# Designing a minibinder for molybdenum cofactor biosynthesis protein B

Target, molybdenum cofactor biosynthesis protein B: MTDSRHNDAGGPKPGHHSHPHRKQAFAEVATQVVTVSDTRTLETDTGGALVADFLKEAGHPIAGRSIVADEPDQIASALQAALADEKVRAVVLTGGTGVAPRDVTPDTVEPLLERIIPGFGELFRQLSYEDIGSAALLSRAVAGLCRGRVVFVIPGSRGAVRLAMEKLIIPELGHLAGEAVKTR

Starting binder: MSEMEKRFAGLFEYLKEVLNAPTRAEREEKADELQNRTEDASRKFLKDPIAQILGLAFMLAIAEIGRRDKQ

Backbone model:
């Protein structure tokens, strides 16, 4: 059963006619977007804006947008602040996911997650390889559950954001947000 | 020049702009755009092994530029 004002985002799928899983999916998932960049401002952050555009198009409220530097403490603080906001049901962090020393977002966020969703990173890399070939070798993506919310870390490039949002995050966001609270 | 050769020649010219950027902020912005353009080229020429090798090389160059900017 949905627990708020809702339009079923994407509608119930036929595969849950027993009504337990899709009826528990959130129709609207208030999402915090966090861009990790040493140099971007909200005016120049096209990656974070693109994430927000995908969420809005799918009917999900944007709880907020913020930018933090490529510093572990700032990334961790931004995540914890989002998880402390009672309205926030999901967090998308974009940027800082390559293999350079300054690309610390996955390394910072993954240990903070209570349960990793390994299939997210695996599917992201499979889809990325199908999309851009061996250039995908250098990309990292992580998802998991933390304090009743779902958290995603994705690369900041235009292609990576479109891929992750369109193929992985938007299709399952309501369900994953519902899974995150289901222990009650 | 083939379409693939033209595309990667353009990427190399843009890489020179990245390397010659006068500030770290401008260099990072241009490197992000170079990454986007490199991914577009790799996607366009997905079945061309030479293009795939070149695409990966540009991605490694971008990573090296980021490494240098850290210190």
């Amino acid at each position: 059963m949905t627990d708020s004002r809702h339009n079923d985002a994407g509608g119930p799928k036929p595969g849950h006619h027993s009504h337990p899983h899709r009826k528990q999916a959130f129709a609207e998932v208030a999402t915090q977007v966090v861009t990790v960049s040493d140099t971007r401002t909200l005016e120049t952050d096209t990656g974070g804006a693109l994430v927000a555009d995908f969420l809005k198009e799918a009917g999900h409220p944007i709880a907020g947008r913020s930018i933090v530097a490529d510093e572990p403490d700032q990334i961790a603080s931004a995540l914890q602040a989002a998880l402390a906001d009672e309205k926030v049901r999901a967090v998308v962090l974009t940027g800082g996911t390559g293999v350079a020393p300054r690309d610390v977002t996955p390394d910072t966020v993954e240990p903070l997650l209570e349960r990793i969703i390994p299939g997210f990173g695996e599917l992201f890399r499979q889809l990325s390889y199908e999309d851009i070939g061996s250039a995908a070798l250098l990309s990292r993506a992580v998802a998991g559950l933390c304090r009743g919310r779902v958290v995603f870390v994705i690369p900041g490039s235009r292609g990576a954001v479109r891929l992750a949002m369109e193929k992985l995050i938007i299709p399952e966001l309501g369900h994953l947000a519902g899974e995150a609270v289901k222990t009650r | 020049m083939s379409e693939m050769e033209k595309r990667f020649a353009g990427l190399f010219e843009y890489l020179k702009e990245v390397l010659n950027a006068p500030t770290r902020a401008e260099r990072e912005e241009k490197a992000d755009e170079l990454q986007n353009r490199t991914e577009d080229a790799s996607r366009k020429f997905l079945k061309d092994p030479i293009a795939q090798i070149l695409g990966l090389a540009f991605m490694l160059a971008i990573a090296e530029i980021g490494r240098r900017d850290k210190q």

Every structure and binding outcome here is a prediction, with no experimental measurement behind it.

## Helix 2 and the adjoining loop

The first candidate combines A25N and N36Q in binder helix 2. A25 rests against target T39, while N36 lies along target R158 and hydrogen-bonds to its backbone. The candidate is predicted to bind more weakly, so the starting design remains the parent. Q36 keeps those contacts, but N25 only grazes T39. Binder D32 gains a salt bridge to target R102, while binder E28 loses its hydrogen bond to T39, suggesting that this end of the helix sits less snugly.

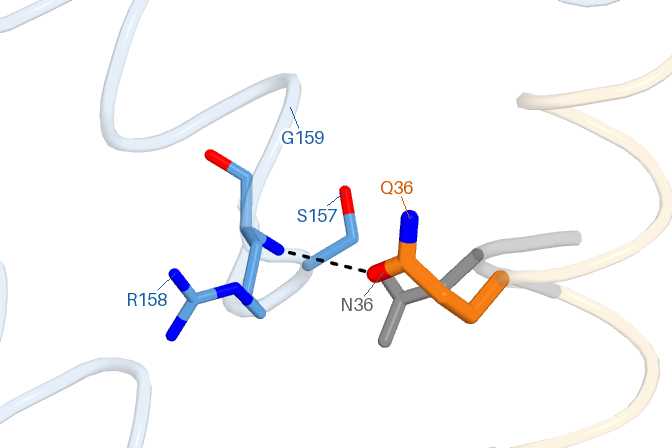
N36Q beside target S157, R158 and G159, with the old side chain gray, the new one orange and target residues blue. These views use one predicted model apiece and draw its polar contacts as dashes; some don't hold up in repeat predictions, and the text doesn't count them.

L46H changes a loop leucine that touches target I132, and R67L replaces a helix 3 arginine lying against target P101. The modelled interaction gets much weaker, and the pair is dropped. No reliable bound arrangement emerges. Histidine may suit the nonpolar I132 poorly, or leucine may fall short of P101.

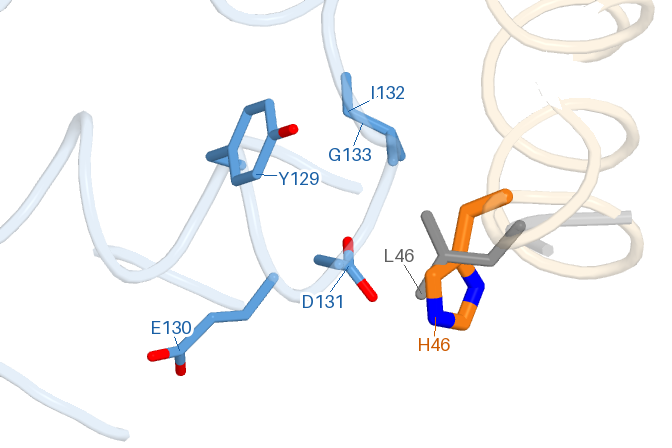
L46H with target residues Y129 to G133.

Next, L46F changes the same I132 contact, and E28D shortens a glutamate that hydrogen-bonds to target T39 near the acidic target D38. Predicted binding is weaker, and the parent stays. D28 keeps the hydrogen bond and F46 spreads across target E130 to G133, but binder D40 loses its salt bridge to target R158. The larger ring may nudge the helix out of place, though E28D could also contribute.

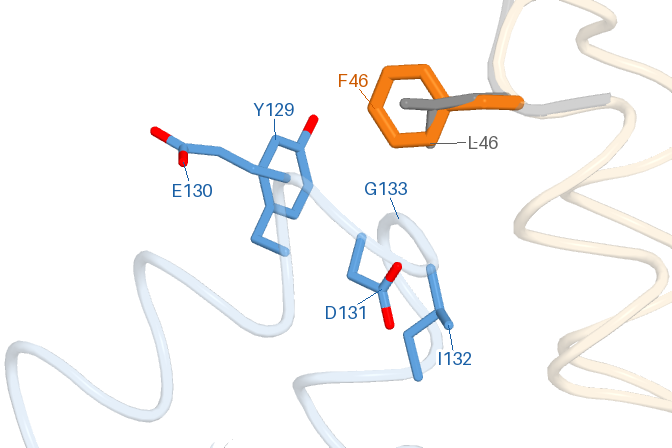
L46F with target residues Y129 to G133.

D32E lengthens the binder's salt-bridge partner for target R40, while L60D replaces a helix 3 leucine touching target L138. This candidate is predicted to bind more weakly and is set aside. Its placement is too uncertain to read contacts from, but a carboxylate against leucine is a plausible liability, since it would shed water without finding a polar partner.

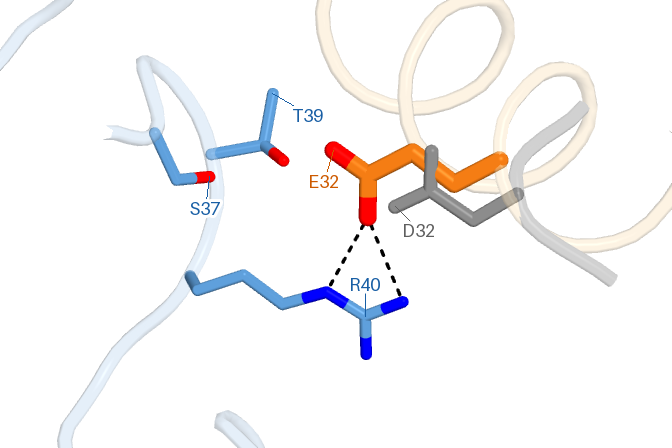
D32E near target S37, T39 and R40.

Binder R43 lies against target D131 and I132 and forms a salt bridge with D131, whereas A63 only brushes target A100. With R43K and A63P, the modelled interaction weakens, and neither is kept. K43 retains the bridge but misses I132, and binder R67 leaves target P101. Lysine's smaller head may cover less surface, and proline may distort helix 3.

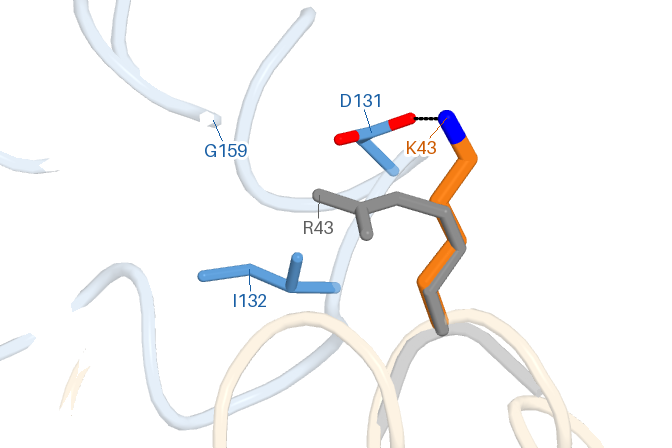
R43K with target D131, I132 and G159.

## Helix 3 and its neighbors

K70R changes a lysine near the end of binder helix 3 that rests against target R102. Predicted binding is essentially unchanged, so the parent stands. R70 still touches R102, and one positive charge has simply replaced another beside it.

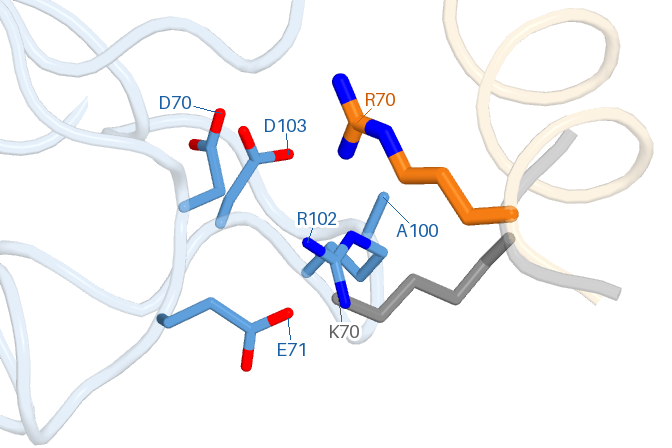
K70R among target D70, E71, A100, R102 and D103.

K70E reverses the charge of that same lysine against target R102. The candidate is predicted to bind more tightly and becomes the parent. E70 forms a salt bridge with R102 and also touches target P101. Charge complementarity is the likely reason, especially as arginine brought no gain. It apparently outweighs the loss of binder R24's bridge to target D38 and binder A25's contact with target T39.

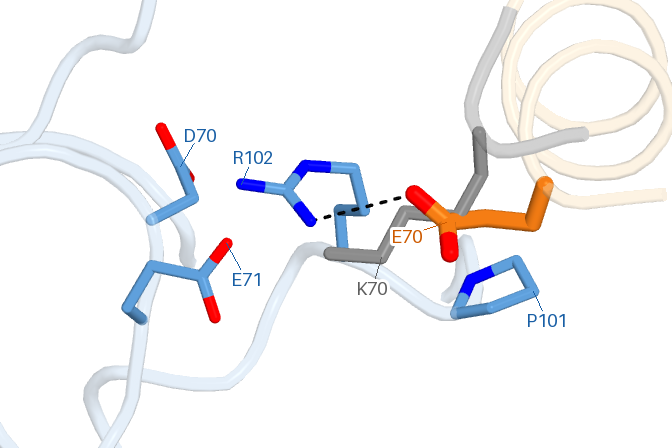
K70E with target D70, E71, P101 and R102.

Binder E70D shortens this new partner of R102, and L60P replaces the leucine against target L138. The modelled interaction becomes far weaker, and the pair is discarded. The binder has no dependable placement. Proline lacks the backbone hydrogen-bond donor a helix needs and may disrupt helix 3, although aspartate's shorter reach could matter too.

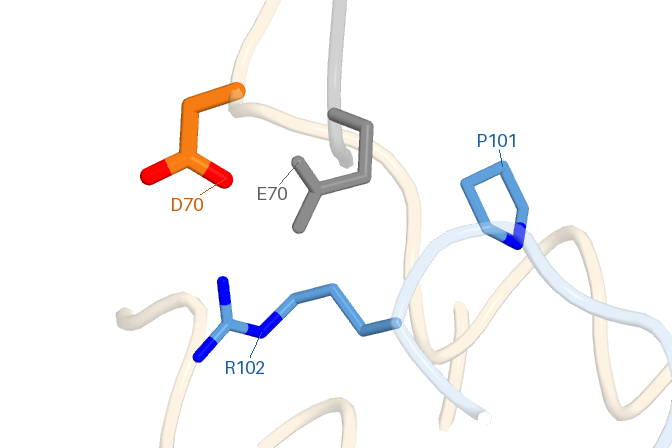
E70D near target P101 and R102, with the variant superimposed on the parent's pose.

L46M alone alters the binder's loop contact with target I132. Binding is predicted to weaken, so leucine stays. M46 touches target E130 and G133 as well as I132. As with phenylalanine, wider contact brings no benefit, perhaps because a branched aliphatic side chain fits this spot better.

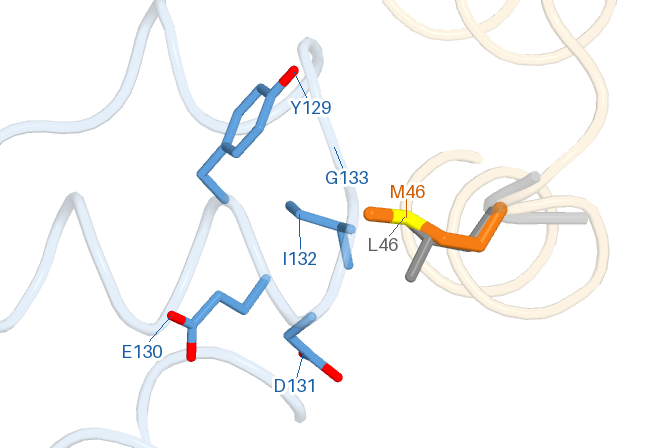
L46M with target residues Y129 to G133.

The next candidate carries E29D, Q52S and M59L. In the parent, E29 pairs with target R40, Q52 hydrogen-bonds with target S134, and M59 touches target A135. It is predicted to bind much more weakly and is not carried forward. D29 keeps its salt bridge and L59 touches both A135 and target L138, but S52 hardly reaches S134. The binder's D40 bridge to target R158 and L56 contact with target L137 also disappear. Losing glutamine's hydrogen bonds is a plausible cause, though not an isolated one.

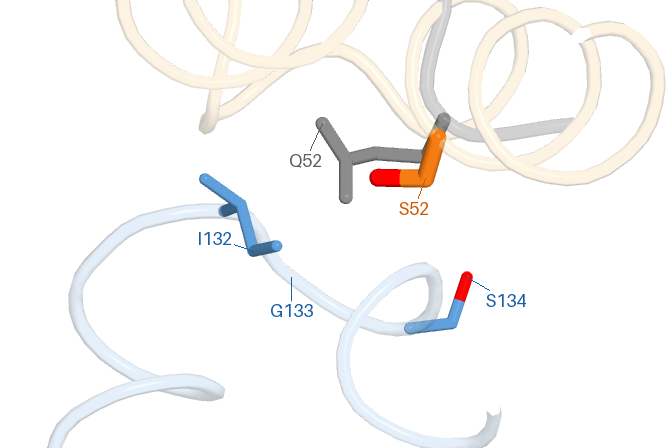
Q52S beside target I132, G133 and S134.

## The scaffold and the nonpolar contacts

R7T and F12G alter binder helix 1, where neither original residue consistently touches the target. The modelled interaction gets stronger, and both mutations enter the parent. The new residues also stay clear of the target, and binder Q52 loses its backbone hydrogen bond to target S134. The contacts do not explain the gain.

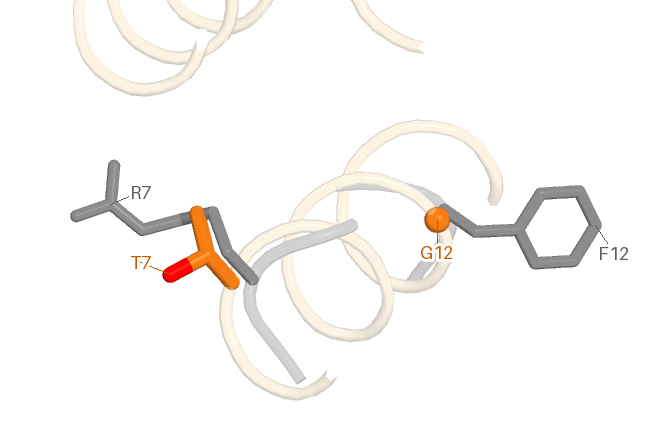
R7T and F12G, with no target residue near enough to draw.

I53V trims a helix 3 residue that has no lasting contact with the target. The candidate is predicted to bind about as tightly as the parent, which is retained. Valine likewise stays off the interface, so the missing methyl group probably matters little.

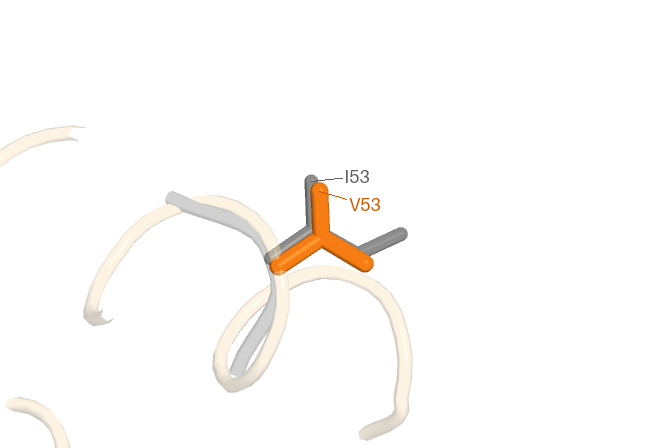
I53V, with no target residue within drawing range.

R24A removes a binder positive charge near target R102, and L60D again replaces the leucine against target L138. Predicted binding falls sharply, and the parent is unchanged. No trustworthy complex emerges. Every candidate that replaces L60 has fared poorly, suggesting that this nonpolar contact matters, although each also carries another mutation.

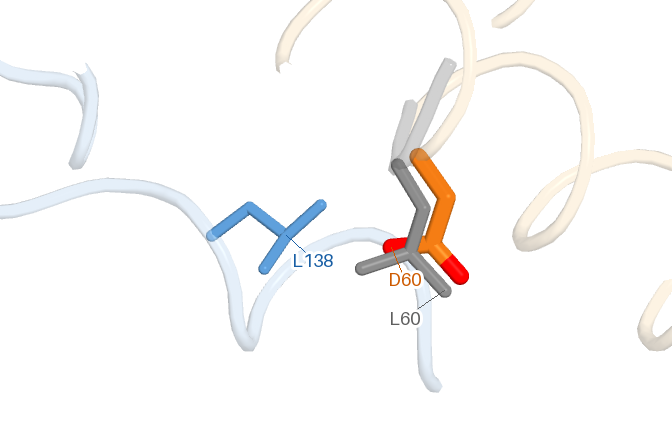
L60D beside target L138.

S2T changes a residue away from the interface, while L46V shortens the leucine touching target I132. The modelled interaction gets much weaker, so both are dropped. T2 remains uninvolved and V46 still touches I132, but binder L56 loses target L137. That loss may contribute, yet hardly accounts for so large a decline.

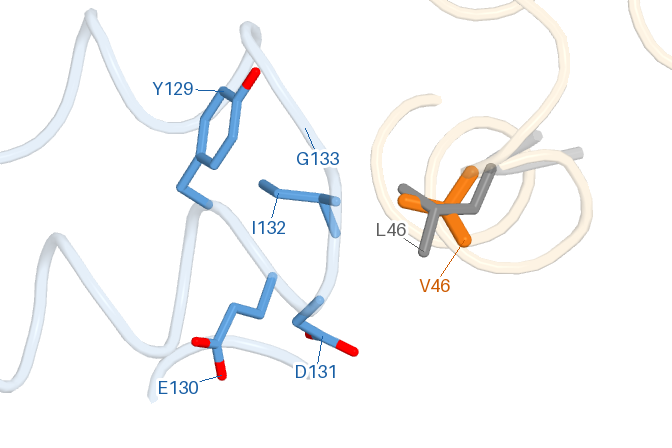
L46V with target residues Y129 to G133.

L46V is tried again at the I132 contact, now with K30L and A31S, at helix 2 positions that do not regularly meet the target. This candidate is predicted to bind more tightly, and all its mutations are kept. V46 touches I132 as before, while L30 and S31 stay off the interface. They may act through the binder's own fold, but the contacts offer no explanation. The opposite outcomes with valine show why it cannot take the credit alone.

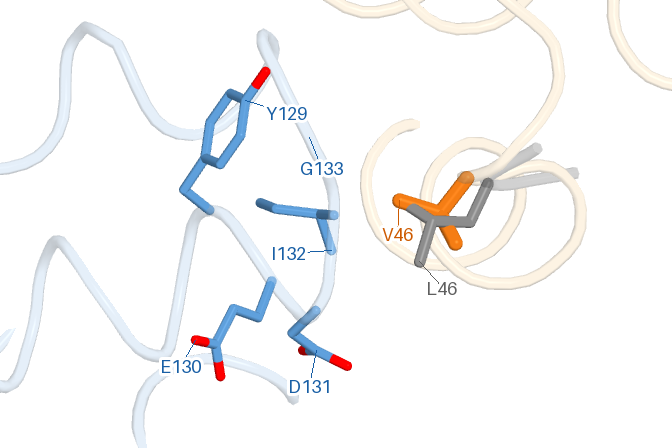
L46V alongside target Y129, E130, D131, I132 and G133.

## What the target wants from a binder

The best design carries R7T, F12G, K30L, A31S, L46V and K70E. It has a confidently modelled interface and is predicted to bind much more tightly than the starting binder.

Final binder: MSEMEKTFAGLGEYLKEVLNAPTRAEREELSDELQNRTEDASRKFVKDPIAQILGLAFMLAIAEIGRRDEQ

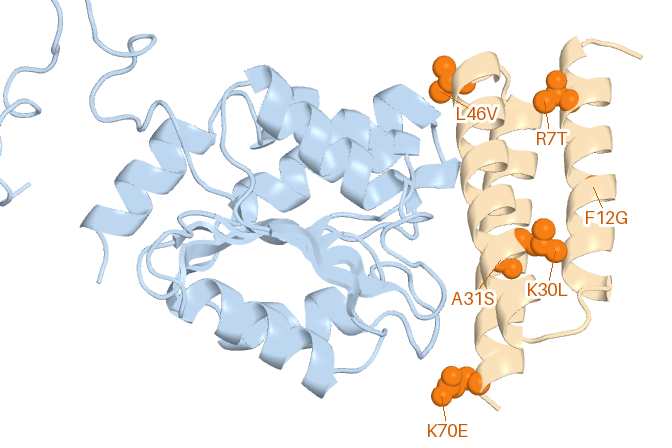
The final complex, with the target pale blue, the binder pale orange and side chains that differ from the start as orange spheres.

The predictions favor complementary charges around a nonpolar patch. The clearest case is glutamate at binder position 70, facing target R102. In the final model, binder E33 and D40 also pair with target R158, and binder R43 pairs with target D131.

Binder L56, M59 and L60 supply nonpolar side chains for target L137, A135 and L138, respectively, while binder R67 covers target P101. Target I132 is surrounded by binder E39, S42, R43 and position 46, where the predictions favor leucine or, in the right context, valine. Hydrogen bonds come from polar side chains of suitable reach: binder N36 to the target's R158 backbone, E39 to target S157 and Q52 to target S134.

The predictions argue against methionine at binder position 46. Less firmly, because these mutations came in combination, they disfavor aromatic rings there, aspartate at 60, serine at 52 and proline within helix 3. Extra contacts alone do not ensure tighter predicted binding, and mutations away from the interface can shift it.